# Reading a binder interface on RepL, one substitution at a time

The target is the replication/maintenance protein RepL from an unclassified *Streptomyces*; the sequence shown may be one domain of it.

Target sequence: MLVITDAAMNGEDTGPIHVVISLDFLRHLPDYKIGSLAKDAFWKIVGALAETDENGRYPHMNENGEVAIKQDELAAALGVSRRSINTAVGQLMERSFIWKSGRGRYQIHPYILFFGTSTAQARAIGYAEAKRKDGHLPPIPRPGAVIAHQIGEDGVTDIIA

Starting binder, a 90-residue minibinder: MTLKEFVELLDGAENKKETIEIAKKMRESGYSKEDSALIAAFIYGDPFDGTEEEDEEIDKMSDKELLEYAKKHKENGDEDLYEKILKALS

Predicted structure:
């Protein structure tokens, strides 16, 4: 169990700050059919949650559990092109590890990983559910599951989680 | 449907397939194939910094200003997806 105790989340919630991580996800992460860049990008996005400004605030997070991500900065940090990062983010989104919730804003699936207080987590889950048509968060696919079918010049190609 | 409404749909698209479908709806709504592909690929490429300041600047743009902004910054979108959408709309 990893417990991170930092300053209160931007002054709205005084409960303890912690990180919750699905051990099942961690255990299976190496088994997913995604590139190493996508895995690196995922952890850089998670790392942005822990960054603080000079006032001890978390400039990349908001009250709804969204993470502000400028893909140019992520690309520079990983030493790759912006286009490569956009592709990597697409791989994460195809598997519901993260999803785009606004322009330059994403949510990490709160059942995979959440950083904050219990109240902030409940708020983020509710926000994510409210944006979904069916009111439910998408399931996290198991490694090896077929998550989509593409029809291309060479016939049908499966996308494997 | 306004351009801003299409941008909201594009903001919520989870993959290239959904992005292409929304571009098709833009085309059916009367936008040129070039403008439909441009906006869809620009939003999918997500060149934004996620700040409220940038959102406010974008939201204040007229539909014409937004199209010109995307055209000026086309290289910051997904140019491969642009060509794929353009082909799909042809």
């Amino acid at each position: 169990m990893l417990v991170i105790t930092d300053a209160a989340m931007n002054g709205e919630d005084t409960g303890p700050i912690h990180v919750v991580i699905s051990l099942d996800f961690l255990r299976h992460l190496p088994d997913y059919k995604i590139g190493s860049l996508a895995k690196d990008a995922f952890w850089k996005i998670v790392g942005a949650l822990a960054e603080t400004d000079e006032n001890g605030r978390y400039p990349h997070m908001n009250e709804n559990g969204e993470v502000a991500i400028k893909q140019d900065e992520l690309a520079a940090a990983l030493g790759v092109s912006r286009r490569s990062i956009n592709t990597a983010v697409g791989q994460l989104m195809e598997r519901s590890f993260i999803w785009k919730s606004g322009r330059g804003r994403y949510q990490i699936h709160p059942y995979i990983l959440f950083f904050g207080t219990s109240t902030a987590q409940a708020r983020a889950i509710g926000y994510a559910e409210a944006k979904r048509k069916d009111g439910h968060l998408p399931p996290i696919p198991r490694p090896g599951a077929v998550i989509a079918h593409q029809i291309g010049e060479d016939g049908v190609t499966d996308i494997i989680a | 449907m306004t351009l801003k409404e299409f941008v909201e749909l594009l903001d919520g698209a989870e993959n290239k397939k959904e992005t292409i479908e929304i571009a098709k709806k833009m085309r059916e709504s009367g936008y040129s194939k070039e403008d439909s592909a441009l906006i869809a690929a620009f939003i999918y490429g997500d060149p934004f910094d996620g700040t409220e300041e940038e959102d406010e600047e974008i939201d204040k743009m007229s539909d014409k200003e937004l199209l010109e902004y995307a055209k000026k910054h086309k290289e910051n979108g997904d140019e491969d997806l642009y060509e794929k959408i353009l082909k799909a709309l042809s």

The site combines helix, strand and loop, and it is strongly basic: the target's K70, R82, R83, K100, R103 and R105 all lie in it. The starting binder meets it with acids. D11, D55 and D59 form salt bridges with R103, D11 also reaches K100, D55 also reaches R105, and E79 and D80 pair with R83. The loop after the binder's helix 3 sits among these contacts, with F48 packed against R103.

Every structure here, and every change in binding, is predicted rather than measured. The starting binder is the first working design.

## 1. F48->D with D80->E

F48, in the loop after helix 3, packs on the target's R103. D80, in helix 6, forms a salt bridge with R83. One substitution swaps an aromatic ring for an acid; the other lengthens an acid.

Binding to the target after F48->D and D80->E is predicted to be much reduced, and the model finds no convincing placement for the pair. Aspartate could offer R103 a charge, but it probably cannot replace the broad nonpolar surface of phenylalanine. The working design stays as it was.

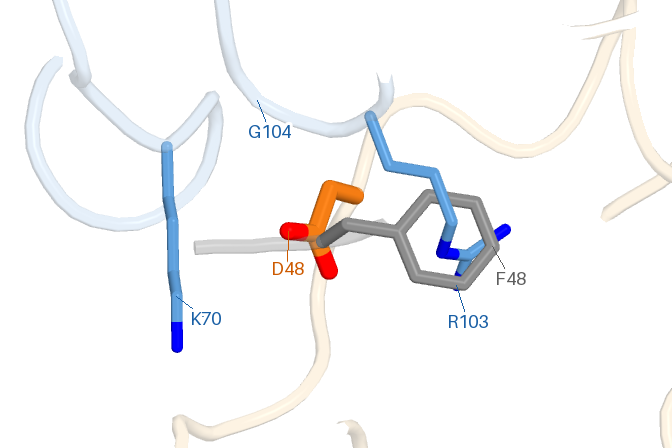
Close-up of F48->D with target residues K70, R103 and G104; the old side chain is gray, the new one orange and the target blue. The close-ups each come from a single predicted structure, whose polar contacts are dashed; the discussion ignores those that don't recur across predictions.

## 2. F48->V with D49->W

F48 is again the residue on R103. Its neighbor D49 packs on the target's K70. Valine is smaller and not aromatic; tryptophan is large and uncharged.

Introducing F48->V and D49->W into the binder is predicted to decrease its affinity for the target greatly, again without a reliable pose. Valine offers less surface to R103, and tryptophan removes a negative charge beside K70; either could contribute. Neither substitution is kept.

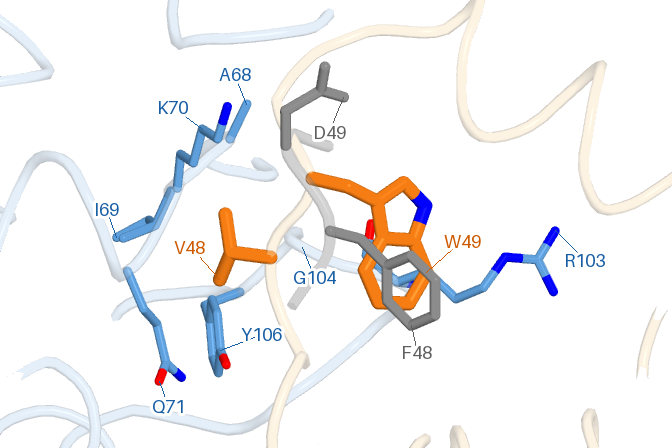
Close-up of F48->V and D49->W, laid onto the earlier design's pose, with target residues A68, I69, K70, Q71, R103, G104 and Y106.

## 3. Y44->L with D49->M

Y44, in helix 3, only grazes the target's N86 and G90. D49 packs on K70, and methionine would keep some bulk there without the charge.

Y44->L and D49->M are predicted to render the binder far less potent at binding the target, and no dependable interface emerges. Losing the acid next to K70 is a plausible cause, though the leucine may share the blame. The working design is unchanged.

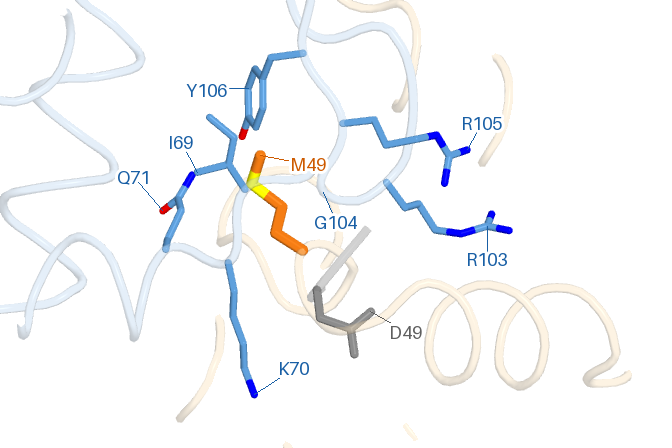
Close-up of D49->M, laid onto the earlier design's pose, with target residues I69, K70, Q71, R103, G104, R105 and Y106.

## 4. Y44->Q with T51->W

Y44 has its light contact with N86 and G90. T51, in the loop before helix 4, lightly touches the target's R105. Here a small side chain becomes a very large one.

There is reason to expect that Y44->Q and T51->W together make binding to the target neither stronger nor weaker. In the model, W51 packs on N62, A68 and R105 and hydrogen-bonds to the backbone of P59, while Q44 makes only slight contact with K100. E14 and E18 also gain contacts with K133, but D55 loses its salt bridges with R103 and R105. The gains and losses may roughly cancel. The pair is not carried forward.

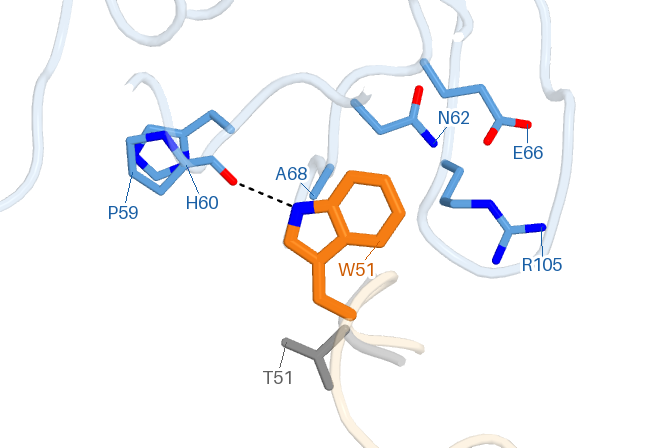
Close-up of T51->W with target residues P59, H60, N62, E66, A68 and R105.

## 5. D49->Q with D78->N

D49 packs on K70. D78, in the loop before helix 6, barely meets the target's N86. Both substitutions exchange an acid for its neutral amide, or a slightly longer one.

Binding to the target after D49->Q and D78->N is predicted to be reduced. Q49 still packs on K70, and N78 gains a hydrogen bond to N86. Elsewhere, D46 gains a salt bridge with K100, but D55 loses R105 and D59 loses R103. Removing two negative charges from a binder facing a basic site probably costs more than the new contacts return. The working design stands.

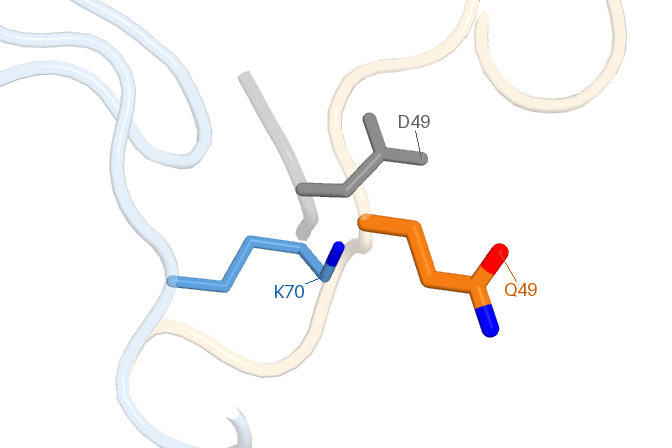
Close-up of D49->Q with target residue K70.

## 6. E14->K with E79->D

E14, in the loop after helix 1, forms a salt bridge with the target's R132. E79, in helix 6, pairs with R83. The first substitution reverses a charge; the second keeps the charge on a shorter side chain.

Introducing E14->K and E79->D into the binder is predicted to decrease its affinity for the target sharply, with no trustworthy pose. Lysine would face R132 with like charge, a likely source of repulsion. Both substitutions are dropped.

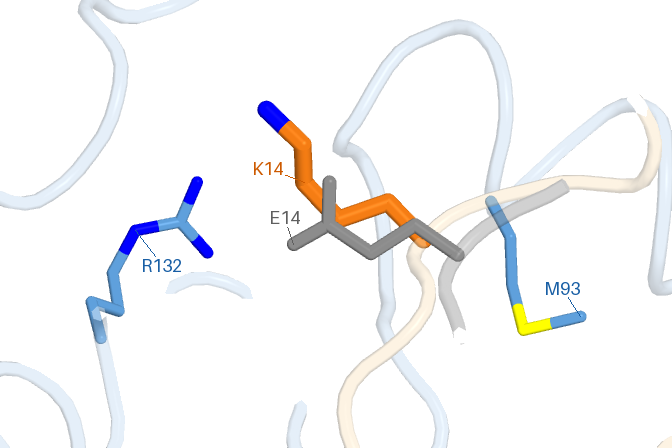
Close-up of E14->K with target residues M93 and R132.

## 7. D46->E with F48->A

D46 is a busy residue in the loop after helix 3. Its backbone hydrogen-bonds to R82, while its side chain packs on K100 and hydrogen-bonds to Y106 and the backbone of G104. F48 packs on R103.

D46->E and F48->A are predicted to render the binder far less potent at binding the target, and the interface is no longer modelled with confidence. Alanine strips away most of the surface facing R103, and the longer glutamate may not fit D46's crowded setting. The working design remains in place.

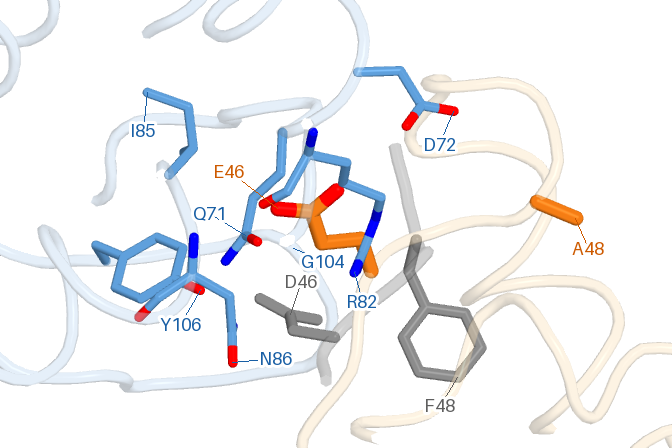
Close-up of D46->E and F48->A, laid onto the earlier design's pose, with target residues Q71, D72, R82, I85, N86, G104 and Y106.

## 8. D11->G with F48->Y

D11, in helix 1, forms salt bridges with the target's K100 and R103. F48 packs on R103 too. Glycine removes the acid entirely; tyrosine keeps the ring and adds a hydroxyl.

There is reason to expect that D11->G and F48->Y make binding to the target much weaker, as no settled pose is predicted. Losing the charge that pairs with K100 and R103 is one likely reason, but the share due to tyrosine cannot be separated. Neither is retained.

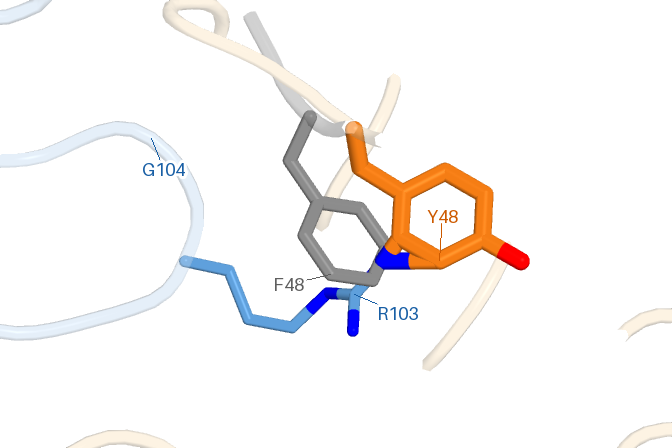
Close-up of F48->Y with target residues R103 and G104.

## 9. D78->E with D80->L

D78 lightly touches N86, and D80 forms a salt bridge with R83. One acid is lengthened, and the other gives way to a nonpolar side chain.

Binding to the target after D78->E and D80->L is predicted to be greatly reduced, with the placement left uncertain. Leucine cannot pair with R83, which probably matters, although the glutamate was tested alongside it. The working design carries on unchanged.

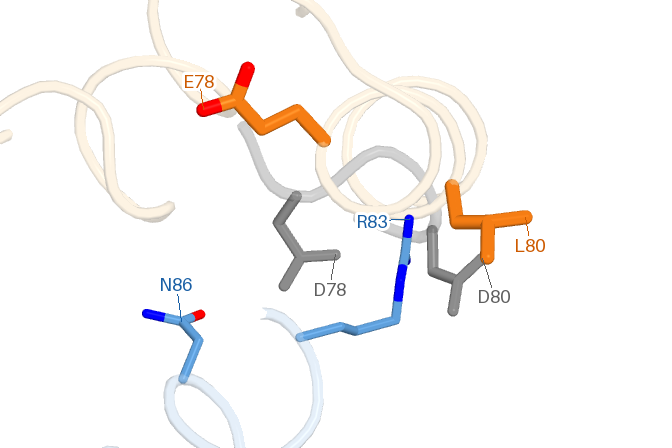
Close-up of D78->E and D80->L, laid onto the earlier design's pose, with target residues R83 and N86.

## 10. F48->H with D78->H

F48 packs on R103, and D78 sits close to N86. Histidine is aromatic but smaller and more polar than phenylalanine, and at position 78 it removes an acid.

Introducing F48->H and D78->H into the binder is predicted to decrease its affinity for the target by a wide margin, and no firm pose is found. Histidine's polarity may suit the phenylalanine's place poorly, though the change at 78 could also contribute. Both are set aside.

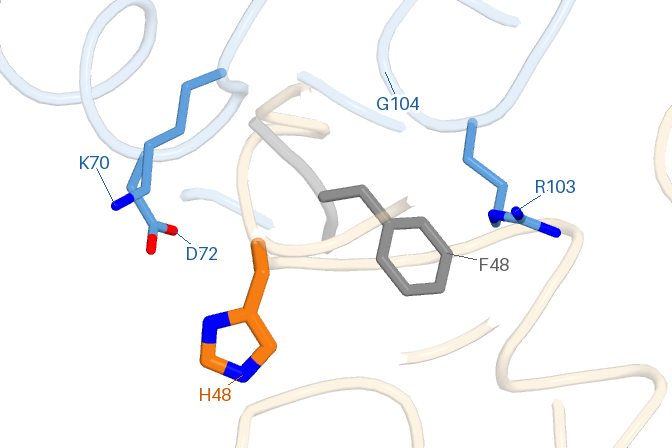
Close-up of F48->H, laid onto the earlier design's pose, with target residues K70, D72, R103 and G104.

## 11. I43->M with K84->E

I43, in helix 3, hydrogen-bonds to the target's K100 through its backbone. K84, in helix 6, has no lasting contact with the target.

I43->M and K84->E are predicted to render the binder more potent at binding the target. M43 keeps the backbone hydrogen bond and now also packs on R103, perhaps because its side chain is long and flexible. E84 still makes no steady contact, so its part is unclear. Both substitutions enter the working design.

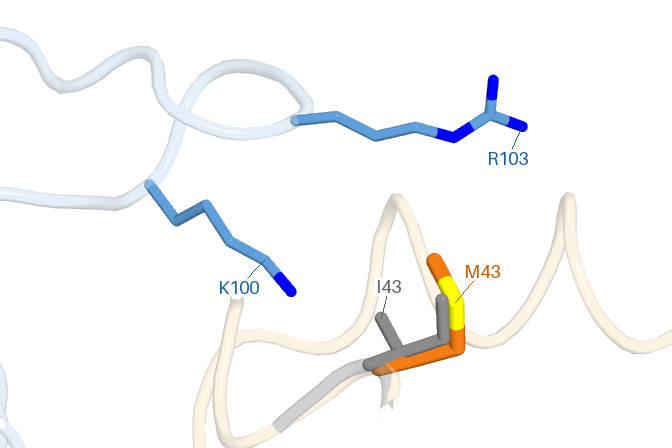
Close-up of I43->M with target residues K100 and R103.

## 12. D11->E with D59->A

In the new working design, D11 packs on R103 and forms a salt bridge with it. D59, in helix 4, pairs with the same arginine. One substitution lengthens an acid, and the other removes one.

There is reason to expect that D11->E and D59->A make binding to the target weaker. E11 keeps both of D11's contacts, whereas A59 has none. D78 also loses a hydrogen bond to N86, while Y44 gains one through its backbone. The missing charge at 59 is the likelier cause. The working design keeps both aspartates.

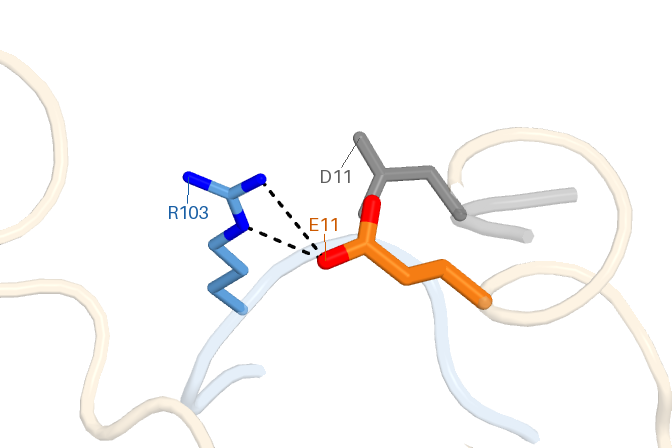
Close-up of D11->E with target residue R103.

## 13. G50->D with D78->E

G50, in the loop before helix 4, hydrogen-bonds to the target's R105 through its backbone. D78 now hydrogen-bonds to N86.

Binding to the target after G50->D and D78->E is predicted to be severely reduced, without a convincing pose. An acid near R105 is not an obvious charge problem, so the bulk added where glycine had no side chain may be to blame. Neither substitution is adopted.

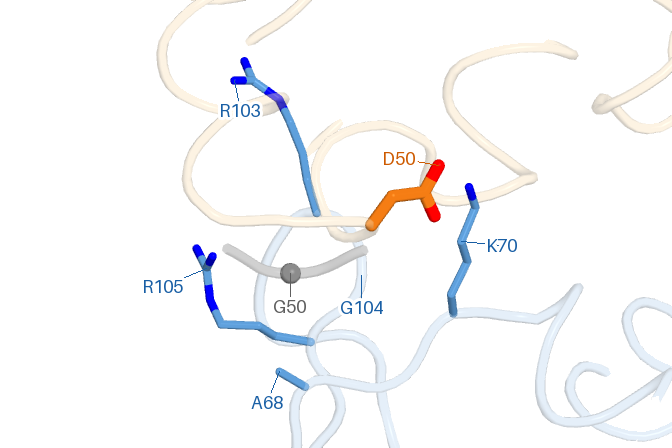
Close-up of G50->D, laid onto the earlier design's pose, with target residues A68, K70, R103, G104 and R105.

## 14. P47->V with N76->E

P47, beside F48, makes slight contact with the target's K70 and R82. N76, in helix 5, hydrogen-bonds to R82 through its backbone.

Introducing P47->V and N76->E into the binder is predicted to decrease its affinity for the target heavily, and the pose becomes unreliable. The earlier contacts do not explain why: an acid near R82 might have been expected to help. The working design is left alone.

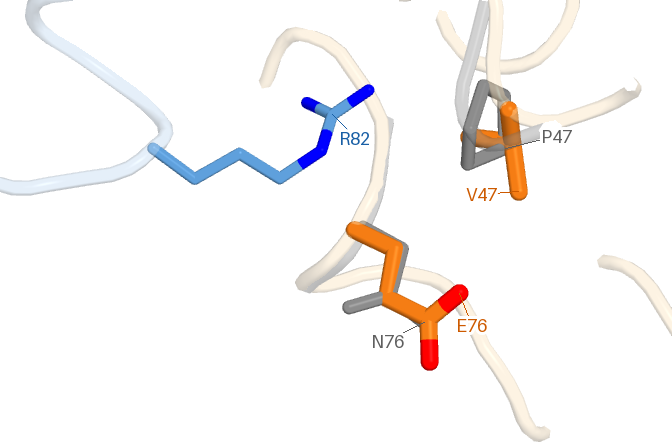
Close-up of N76->E and P47->V, laid onto the earlier design's pose, with target residue R82.

## 15. L10->E with M43->E

L10, in helix 1, just reaches the target's K100. M43 hydrogen-bonds to K100 through its backbone and packs on R103. Both positions receive an acid in place of a nonpolar side chain.

L10->E and M43->E are predicted to render the binder less potent at binding the target. E43 keeps the backbone hydrogen bond but not the packing on R103, and E10 makes no steady contact. D11 trades its salt bridge with R103 for one with K100, and E18 gains one with K133. Extra negative charge apparently does not make up for the lost nonpolar contact. The working design keeps L10 and M43.

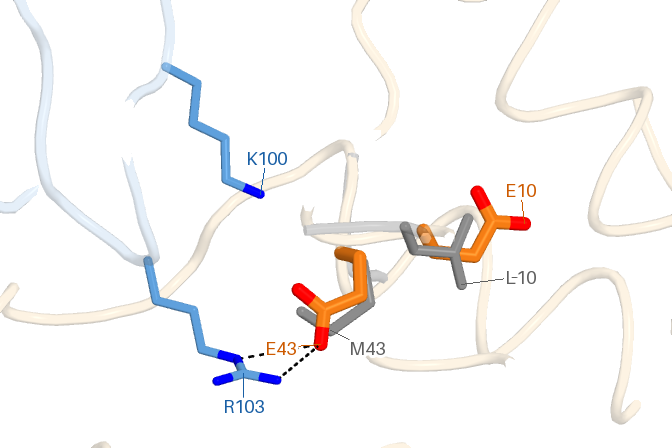
Close-up of M43->E and L10->E with target residues K100 and R103.

## 16. E14->M with K16->R

E14 forms its salt bridge with R132. K16, at helix 2, has no steady contact with the target. The first substitution gives up a charge pair for a nonpolar side chain; the second keeps a positive charge.

There is reason to expect that E14->M and K16->R make binding to the target stronger. M14 packs on the target's W99 and P138, and R16 hydrogen-bonds to E94 through its backbone. A flexible nonpolar side chain suits the tryptophan and proline, which may outweigh the lost salt bridge, but the two substitutions are not separated. Both join the working design.

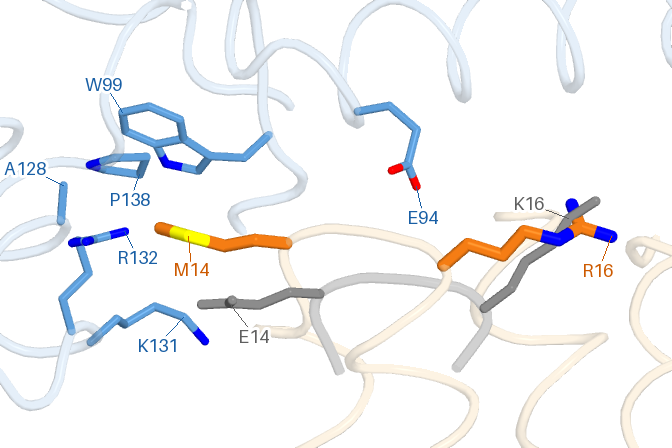
Close-up of E14->M and K16->R with target residues E94, W99, A128, K131, R132 and P138.

## 17. M14->P with D49->G

M14 packs on W99 and P138, and D49 packs on K70. Proline is nonpolar but shorter and rigid; glycine has no side chain.

Binding to the target after M14->P and D49->G is predicted to be much reduced. P14 packs on W99 and R132 and gains a backbone hydrogen bond with K100, but G49 hardly meets K70. M43 no longer packs on R103, G50 loses its hydrogen bond to R105, and D55 loses its salt bridge there. Removing the acid at 49 probably contributes. The working design is not altered.

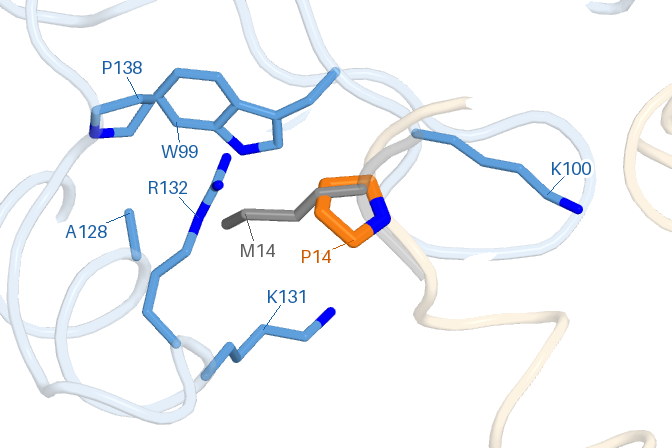
Close-up of M14->P with target residues W99, K100, A128, K131, R132 and P138.

## The best design

The best design overall carries I43->M, K84->E, E14->M and K16->R. Its predicted binding is far stronger than that of the starting binder.

Final binder sequence: MTLKEFVELLDGAMNRKETIEIAKKMRESGYSKEDSALIAAFMYGDPFDGTEEEDEEIDKMSDKELLEYAKKHKENGDEDLYEEILKALS

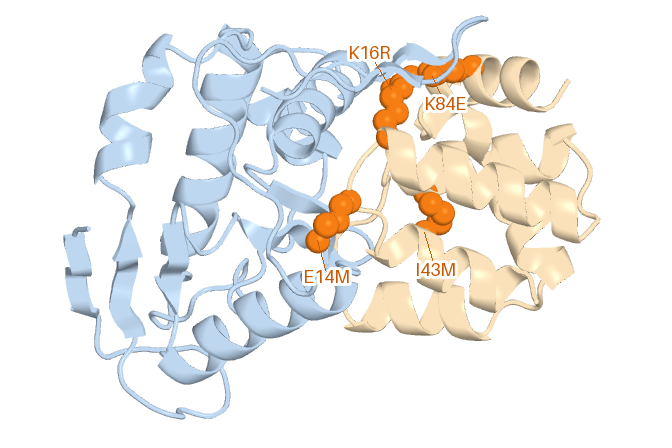
The whole final complex, with the target pale blue, the binder pale orange and the side chains that differ from the start shown as orange spheres.

## What this target wants from a binder

The predictions favor acids where the target is basic. D11, D55 and D59 face R103, with D55 also reaching R105, while D46 serves K100, G104 and Y106, and D80 pairs with R83. At 49, beside K70, all four uncharged replacements come out worse, even glutamine, which keeps the packing. At 78, aspartate is favored over asparagine, glutamate and histidine. Each of these substitutions was tested with a partner, so the size of any single effect remains uncertain.

Charge alone is not enough. Position 48 seems to need phenylalanine against R103: aspartate, valine, alanine, tyrosine and histidine all fare far worse, though always in company. Methionine is favored at 43, where it adds packing on R103 that glutamate loses, and at 14, where it meets W99 and P138. Lysine and proline at 14 both belong to much weaker pairs.

Some positions work through their backbones. G45 and N76 bond to R82 this way, and G50 to R105, so G50 and N76 are best left alone, as is P47 nearby. Positions 44 and 51 look more forgiving, since glutamine and tryptophan there together leave predicted binding about level.

The things to avoid are removing acids around K70, R83 and R103, placing a positive charge near R132, and trading the nonpolar contacts at 43 and 48 for more charge.